The target is a DUF1579 domain-containing protein from Novosphingobium sp. 9U.

Target sequence: MMRFACAAALAAVSVSASAQVQAPDAGAQKAGMEKLAALDGEWRGHATVLQSGGGAPLSLVHTERVGTMLDGTIRIIEGRSYKPDGSAGGFNAFAIISYDAARSSYAMQSYAGGRAGSFTLVATATGFEWTMPAGPAAHIRHVATLSGKHWHEDSLYEAEGKSPVKVFTMDLDRIGDNAWPGAGAVTPNP

Starting minibinder sequence: SEREEIEDRLIDLLIKFFQLMFELYYTSKNNDDEGDEEQEALQEIFEKLIEEIAELRKELEEEE

The two are predicted to dock like this:
């Protein structure tokens, strides 16, 4: 059970190997991460595949929590889904987001189902987008829009020779501004 | 009931959808011939899953 292609195979990684000899700029990293500050807090709502029009279709209950570490140079995110009745058994994933100043984009290191992967995420005027491969000639493009206390996200399956299909939608409301991790740094004294 | 059976299957498929998305990602990082075949098989399963979810939602709407 070996992973042959666990390399960060995007062109951005290649350029990093050849061009990035300099020490990282923590100020630029922190400033870049501030563009994602609207994500901070605790969120709850619903997520589903192939949203029908109107009404409240059968959906998983979904939660997200977002906080910062390393003096605001990274964000940590945990998503957790539940069955519609609130019982366990849904999806659970964890990610770390950092800022790549050379590319003006974000790197997301994700962990789910015993696996780890890397994604590029781009901030937009109203939220962010990210893309994952979904086959030799297909991708899933995730588009998130944040509006006040609402986080909406659509995922579109885009395969060569086919019309794009919205395959996932998530609608969350902010339910708290509790920064995660809640305890903060361990102090040197009692 | 038939509605409950449709709902249970739909819930199961919604959960599997997330798992399968990550499997597609992991196989896409493998550029050898074996990875290409595995990626194509997973993509076919993913597309069939999408079709089944759409059909179950249509059936559920007809039960309302």

All structures and binding effects described here are computed predictions, not laboratory measurements.

## Round 1: Leu24

With valine in place of Leu24 on the binder's first helix, computed binding holds steady. Leucine rests against the target's Ala134, while the shorter valine finds no lasting partner. Elsewhere, binder Ser28 leaves target Pro133, and binder Gln43 trades its hydrogen bond to target Tyr157 for contacts with Pro136, Ala137 and Ala138. Either the Ala134 contact is worth little or the rearrangement offsets its loss. The starting sequence remains the working design.

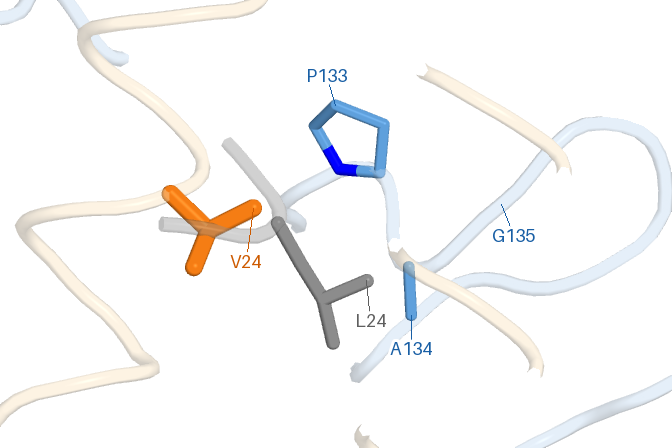
Valine (orange) in place of the binder's Leu24 (gray), with target residues Pro133, Ala134 and Gly135 in blue. In every panel, a dashed line is a polar contact in that particular model; only those that persist from model to model count as bonds in the text.

## Round 2: Arg57

Tyrosine in place of Arg57, on the second helix, is predicted to be harmless but no improvement. Arginine hydrogen-bonds to the target's Thr48 and to the backbone of Val49, Leu50 and Leu58. Tyrosine preserves these bonds except the one to Leu50, which it lies against instead. That suggests this site needs reach and hydrogen bonding more than a positive charge. The working design keeps arginine.

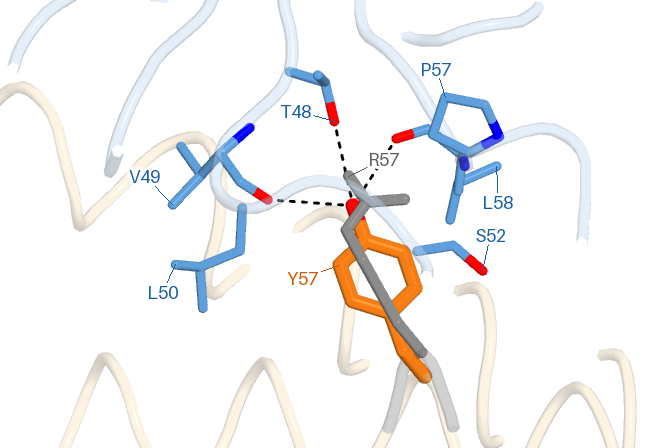
Tyrosine in place of binder Arg57, near target Thr48, Val49, Leu50 and Leu58.

## Round 3: Glu23

Aspartate in place of Glu23, on the first helix, is expected to leave affinity about where it is. Both acids form a salt bridge with the target's Arg115, whose long, flexible side chain can presumably accommodate a shorter partner. Other contacts shift both ways: binder Phe22 gains target Ser110 and Arg115, for example, while binder Phe17 loses target Val49. The swap is not kept.

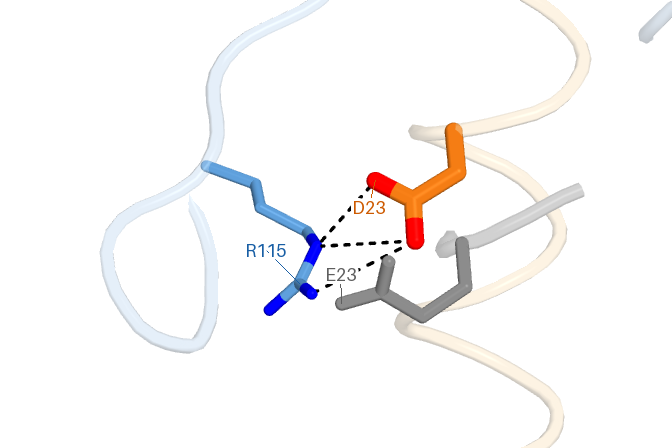
Aspartate in place of binder Glu23, beside target Arg115.

## Round 4: Glu61

Histidine in place of Glu61, near the end of the second helix, makes no real difference to computed binding. Glutamate's hydrogen bond to the target's Ser52 disappears, and histidine only grazes Gly54 and Gly55. A bond at the edge of an interface competes with water, which may be why this one is so easily given up. Glutamate stays.

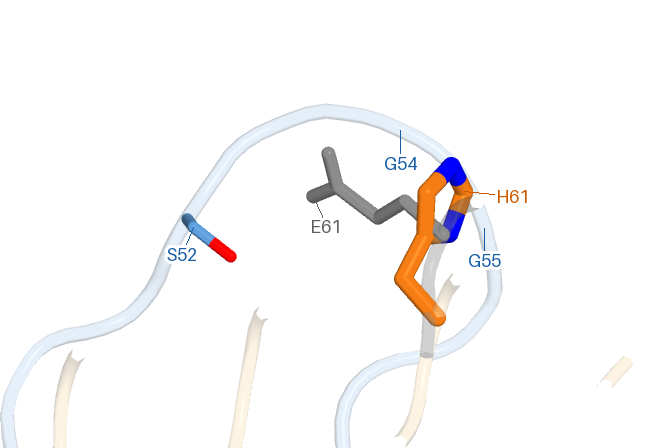
Histidine in place of binder Glu61, near target Ser52, Gly54 and Gly55.

## Round 5: Tyr26

Asparagine in place of Tyr26, on the first helix, is expected neither to help nor to hurt. Tyrosine lies against the target's Arg115 and Ala116 and hydrogen-bonds to the Arg115 backbone, whereas the smaller asparagine just brushes Ala116. With a few contacts also reshuffled along the helix, the ring appears dispensable despite its interactions. The working design is unchanged.

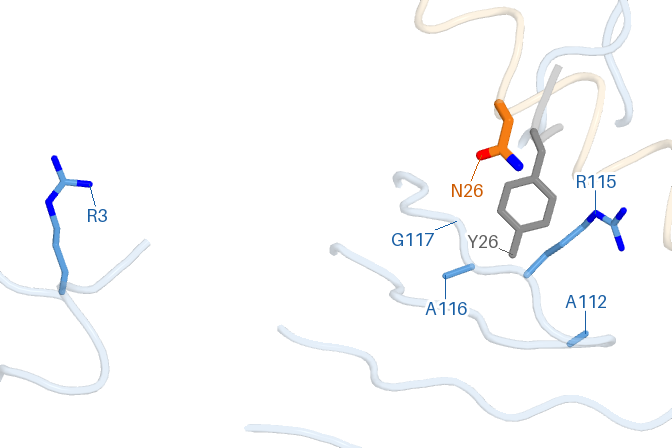
Asparagine in place of binder Tyr26, near target Ala112, Arg115, Ala116 and Gly117.

## Round 6: Ile11

With asparagine in place of Ile11, on the first helix, computed binding goes down. Isoleucine fits against Leu58 and Pro84, two nonpolar residues in the target's loops. Asparagine loses Leu58 and makes only glancing contact with Leu60 and Pro84. The likely cost is lost hydrophobic packing, since an amide is a poor match for this surface and finds no hydrogen bond to the target in return. Isoleucine is retained.

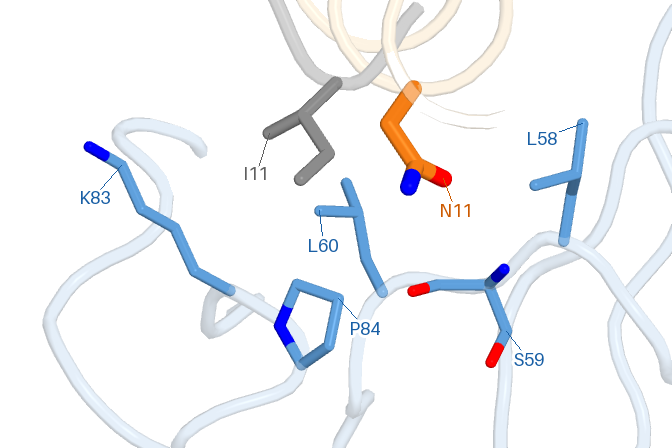
Asparagine in place of binder Ile11, among target Leu58, Leu60, Lys83 and Pro84.

## Round 7: Glu7

Aspartate in place of Glu7, early in the first helix, scores about level with the working design in the prediction. Either residue touches the target's Leu58, and neither forms a salt bridge with the target. Such a simple contact seems indifferent to one carbon of side-chain length. The swap is set aside.

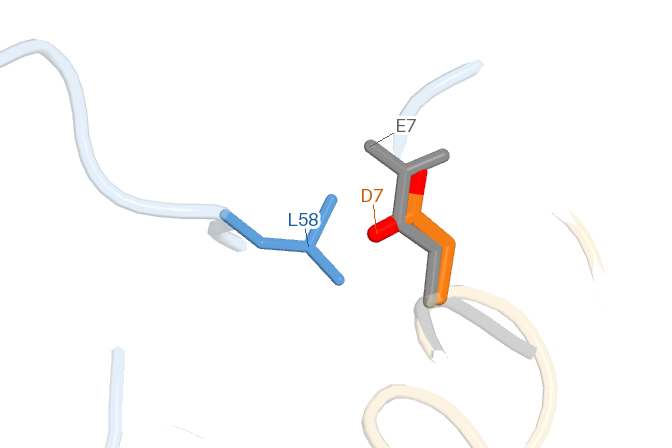
Aspartate in place of binder Glu7, next to target Leu58.

## Round 8: Leu10

Isoleucine in place of Leu10, one helical turn further along, has no appreciable effect on predicted affinity. The two isomers both pack against the target's Leu58, so the site seems to accept either branching pattern. Binder Leu14 also picks up contacts with target Thr48 and Ser59, without evident benefit. Leucine remains at position 10.

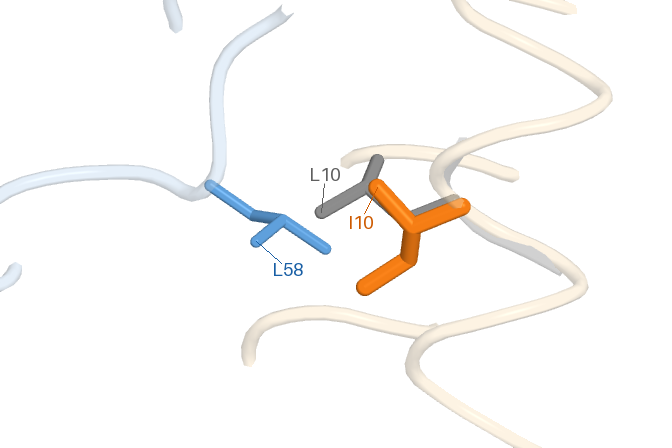
Isoleucine in place of binder Leu10, against target Leu58.

## Round 9: Tyr25

When histidine stands in place of Tyr25 on the first helix, computed binding is essentially unchanged. Tyrosine touches the target's Gly117, Phe119 and Pro133 and hydrogen-bonds to the Ser118 backbone. Histidine keeps that bond and the Phe119 contact but gives up the others, and binder Gln39 parts from target Pro136. A smaller ring with a polar group may supply what matters most here. The working design keeps tyrosine.

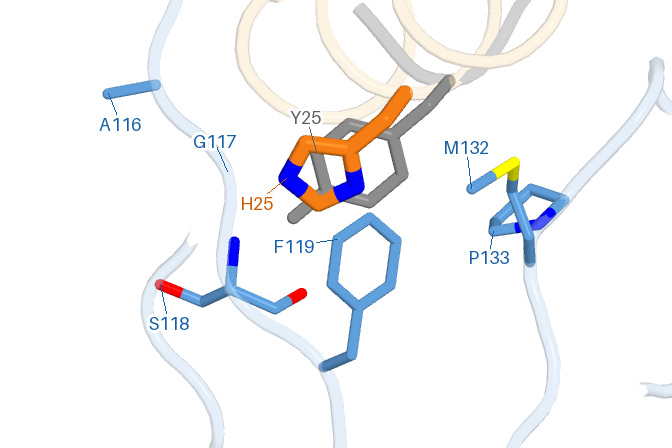
Histidine in place of binder Tyr25, near target Gly117, Ser118, Phe119 and Pro133.

## Round 10: Phe22

Tryptophan in place of Phe22, on the first helix, is expected to enhance affinity greatly. Phenylalanine reaches only the target's Phe91 and Ala112. Tryptophan retains both and extends to Ser110, Arg115, Ala116, Gly117, Phe119 and Met132, while also hydrogen-bonding to the Ala112 backbone. Further along the helix, binder Ser28 gains a hydrogen bond to the backbone of target Gly135.

The small serine, alanine and glycine residues on these target strands appear to leave a hollow that phenylalanine underfills. Tryptophan's double ring can cover more of it, and its ring NH offers a donor that phenylalanine lacks. Packing and hydrogen bonding arrive together, so their shares of the gain cannot be separated. Trp22 enters the working design.

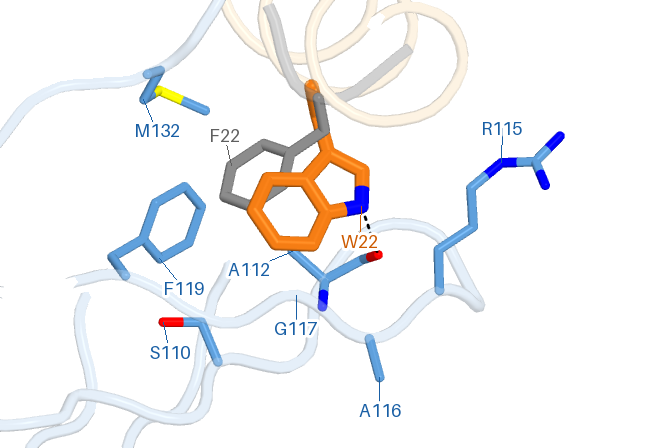
Tryptophan in place of binder Phe22, surrounded by target Ser110, Ala112, Arg115, Ala116, Gly117, Phe119 and Met132.

## Round 11: Tyr26

Phenylalanine in place of Tyr26 is predicted to be neutral. With Trp22 in the binder, this tyrosine simply leans on the target's Arg115, and phenylalanine does the same without the hydroxyl. Binder Ser28 loses its bond to target Gly135, and binder Gln39 its contact with target Pro136, at no apparent cost. Together with the asparagine result, this suggests an undemanding position. Tyrosine stays.

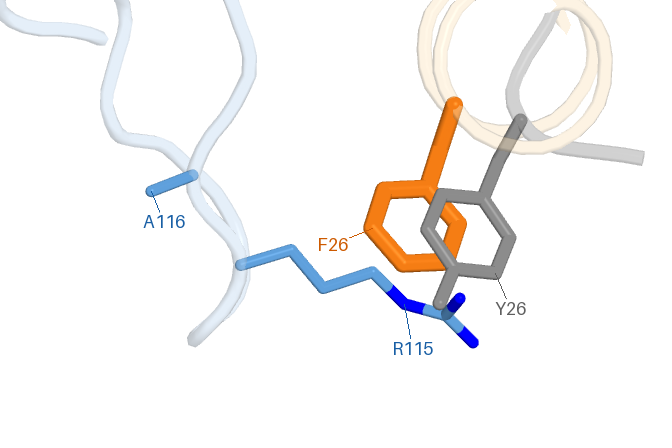
Phenylalanine in place of binder Tyr26, beside target Arg115 and Ala116.

## Round 12: Gln19

Glutamate in place of Gln19, on the first helix, moves computed binding neither up nor down to any real degree. The two side chains have nearly the same shape and both touch the target's Phe91, so the added charge seems tolerated. The bond from binder Ser28 to target Gly135 again drops out, suggesting that it contributes little to the benefit of Trp22. The swap is not adopted.

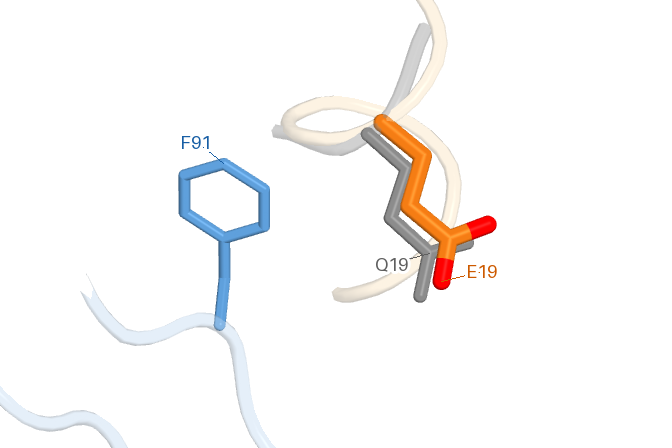
Glutamate in place of binder Gln19, next to target Phe91.

## Round 13: Leu14

Methionine in place of Leu14, on the first helix, is predicted to be helpful. Both residues contact the target's Val49, Ser59 and Leu60. Elsewhere, binder Phe18 gains target Val49 and binder Met21 loses target His142. These contacts do not clearly explain the improvement, though a flexible, unbranched side chain may settle more comfortably against this largely nonpolar patch. Met14 joins Trp22 in the working design.

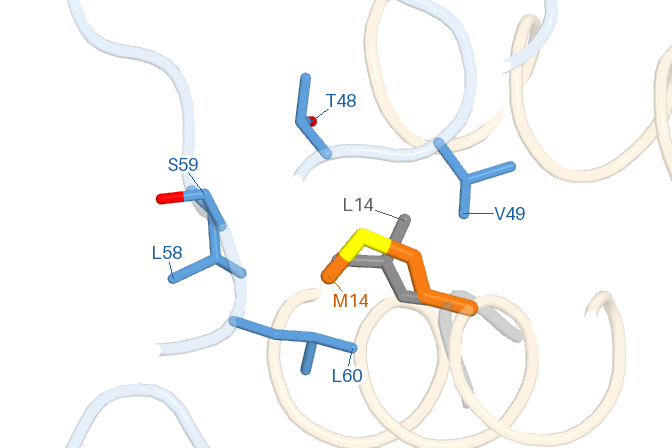
Methionine in place of binder Leu14, near target Val49, Ser59 and Leu60.

## Round 14: Phe18

With asparagine in place of Phe18, in the middle of the first helix, predicted affinity stays about the same. Phenylalanine sits among the target's Val49, Leu60, Phe91 and Phe168, and asparagine keeps only Phe91. Binder Phe17 gains target Phe168 and binder Met21 regains target His142, which may compensate in part. Even so, the contacts do not fully account for tolerance of so much lost packing. The working design retains phenylalanine.

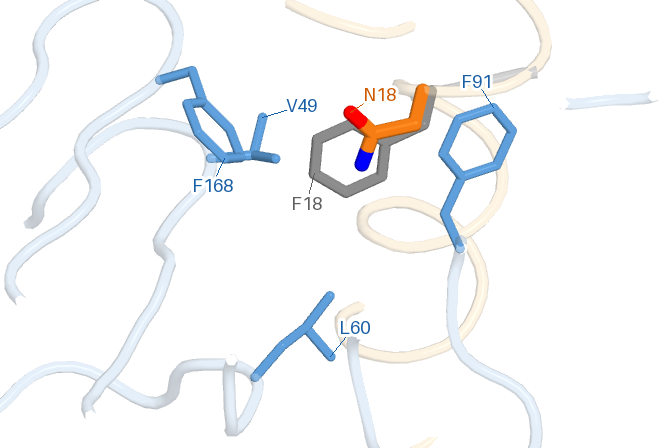
Asparagine in place of binder Phe18, among target Val49, Leu60, Phe91 and Phe168.

## Round 15: Ile53

Valine in place of Ile53, on the second helix, is expected to be harmless, with no gain either. The smaller side chain still reaches the target's Val49 and Leu50, so isoleucine's extra carbon seems unnecessary. Other contacts are exchanged, with binder Phe18 leaving target Val49 and Leu60 as binder Phe17 meets target Phe168. Isoleucine is kept.

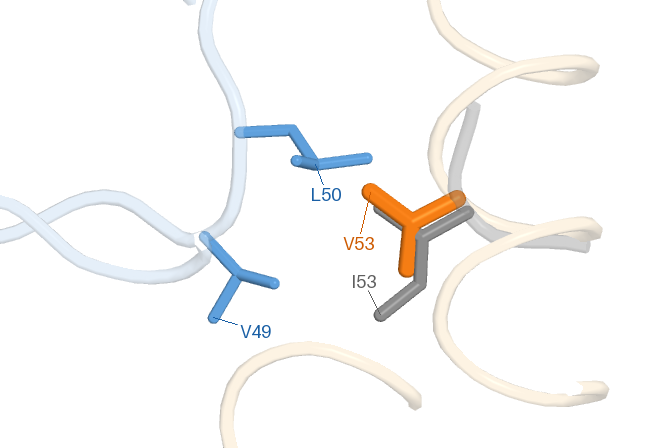
Valine in place of binder Ile53, against target Val49 and Leu50.

## The resulting design

The best design overall carries tryptophan in place of Phe22 and methionine in place of Leu14. Its computed binding is far above that of the starting design, and its interface is predicted with confidence.

Final sequence: SEREEIEDRLIDLMIKFFQLMWELYYTSKNNDDEGDEEQEALQEIFEKLIEEIAELRKELEEEE

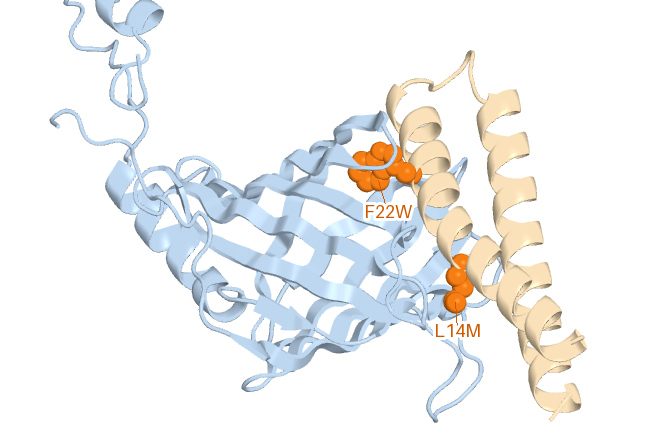
The whole final complex, with the target in pale blue, the binder in pale orange, and the changed side chains, Met14 and Trp22, as orange spheres.

## What this target wants

The predictions favor, above all, tryptophan at binder position 22, where a large ring can fill the space around target Ser110, Ala112, Gly117, Phe119 and Met132 and hydrogen-bond to the Ala112 backbone. They also favor methionine over leucine at position 14, against target Val49 and Leu60, and a hydrophobic side chain such as isoleucine at position 11, against target Leu58 and Pro84. The choices they argue against are a small polar residue like asparagine at 11 and a return to the smaller ring at 22.

Several supporting positions accept alternatives that preserve their main contacts. On the binder, these are an acid at 23 facing target Arg115, tyrosine or histidine at 25 bonding to the target's Ser118 backbone, a long hydrogen-bonding residue at 57, and branched hydrophobic residues at 10 and 53. Binder positions 7, 18, 19, 24, 26 and 61 tolerate the individual swaps tried, though combinations are untested.

Binder Phe17, Met21, Phe46 and Ile50 add nonpolar packing, and Glu47 pairs with target Lys162, but none is varied here, so their importance is inferred from the structure alone. Overall, the predictions reward a better fit at particular sites on the first helix, while polar contacts at the rim can often be lost or exchanged with little effect.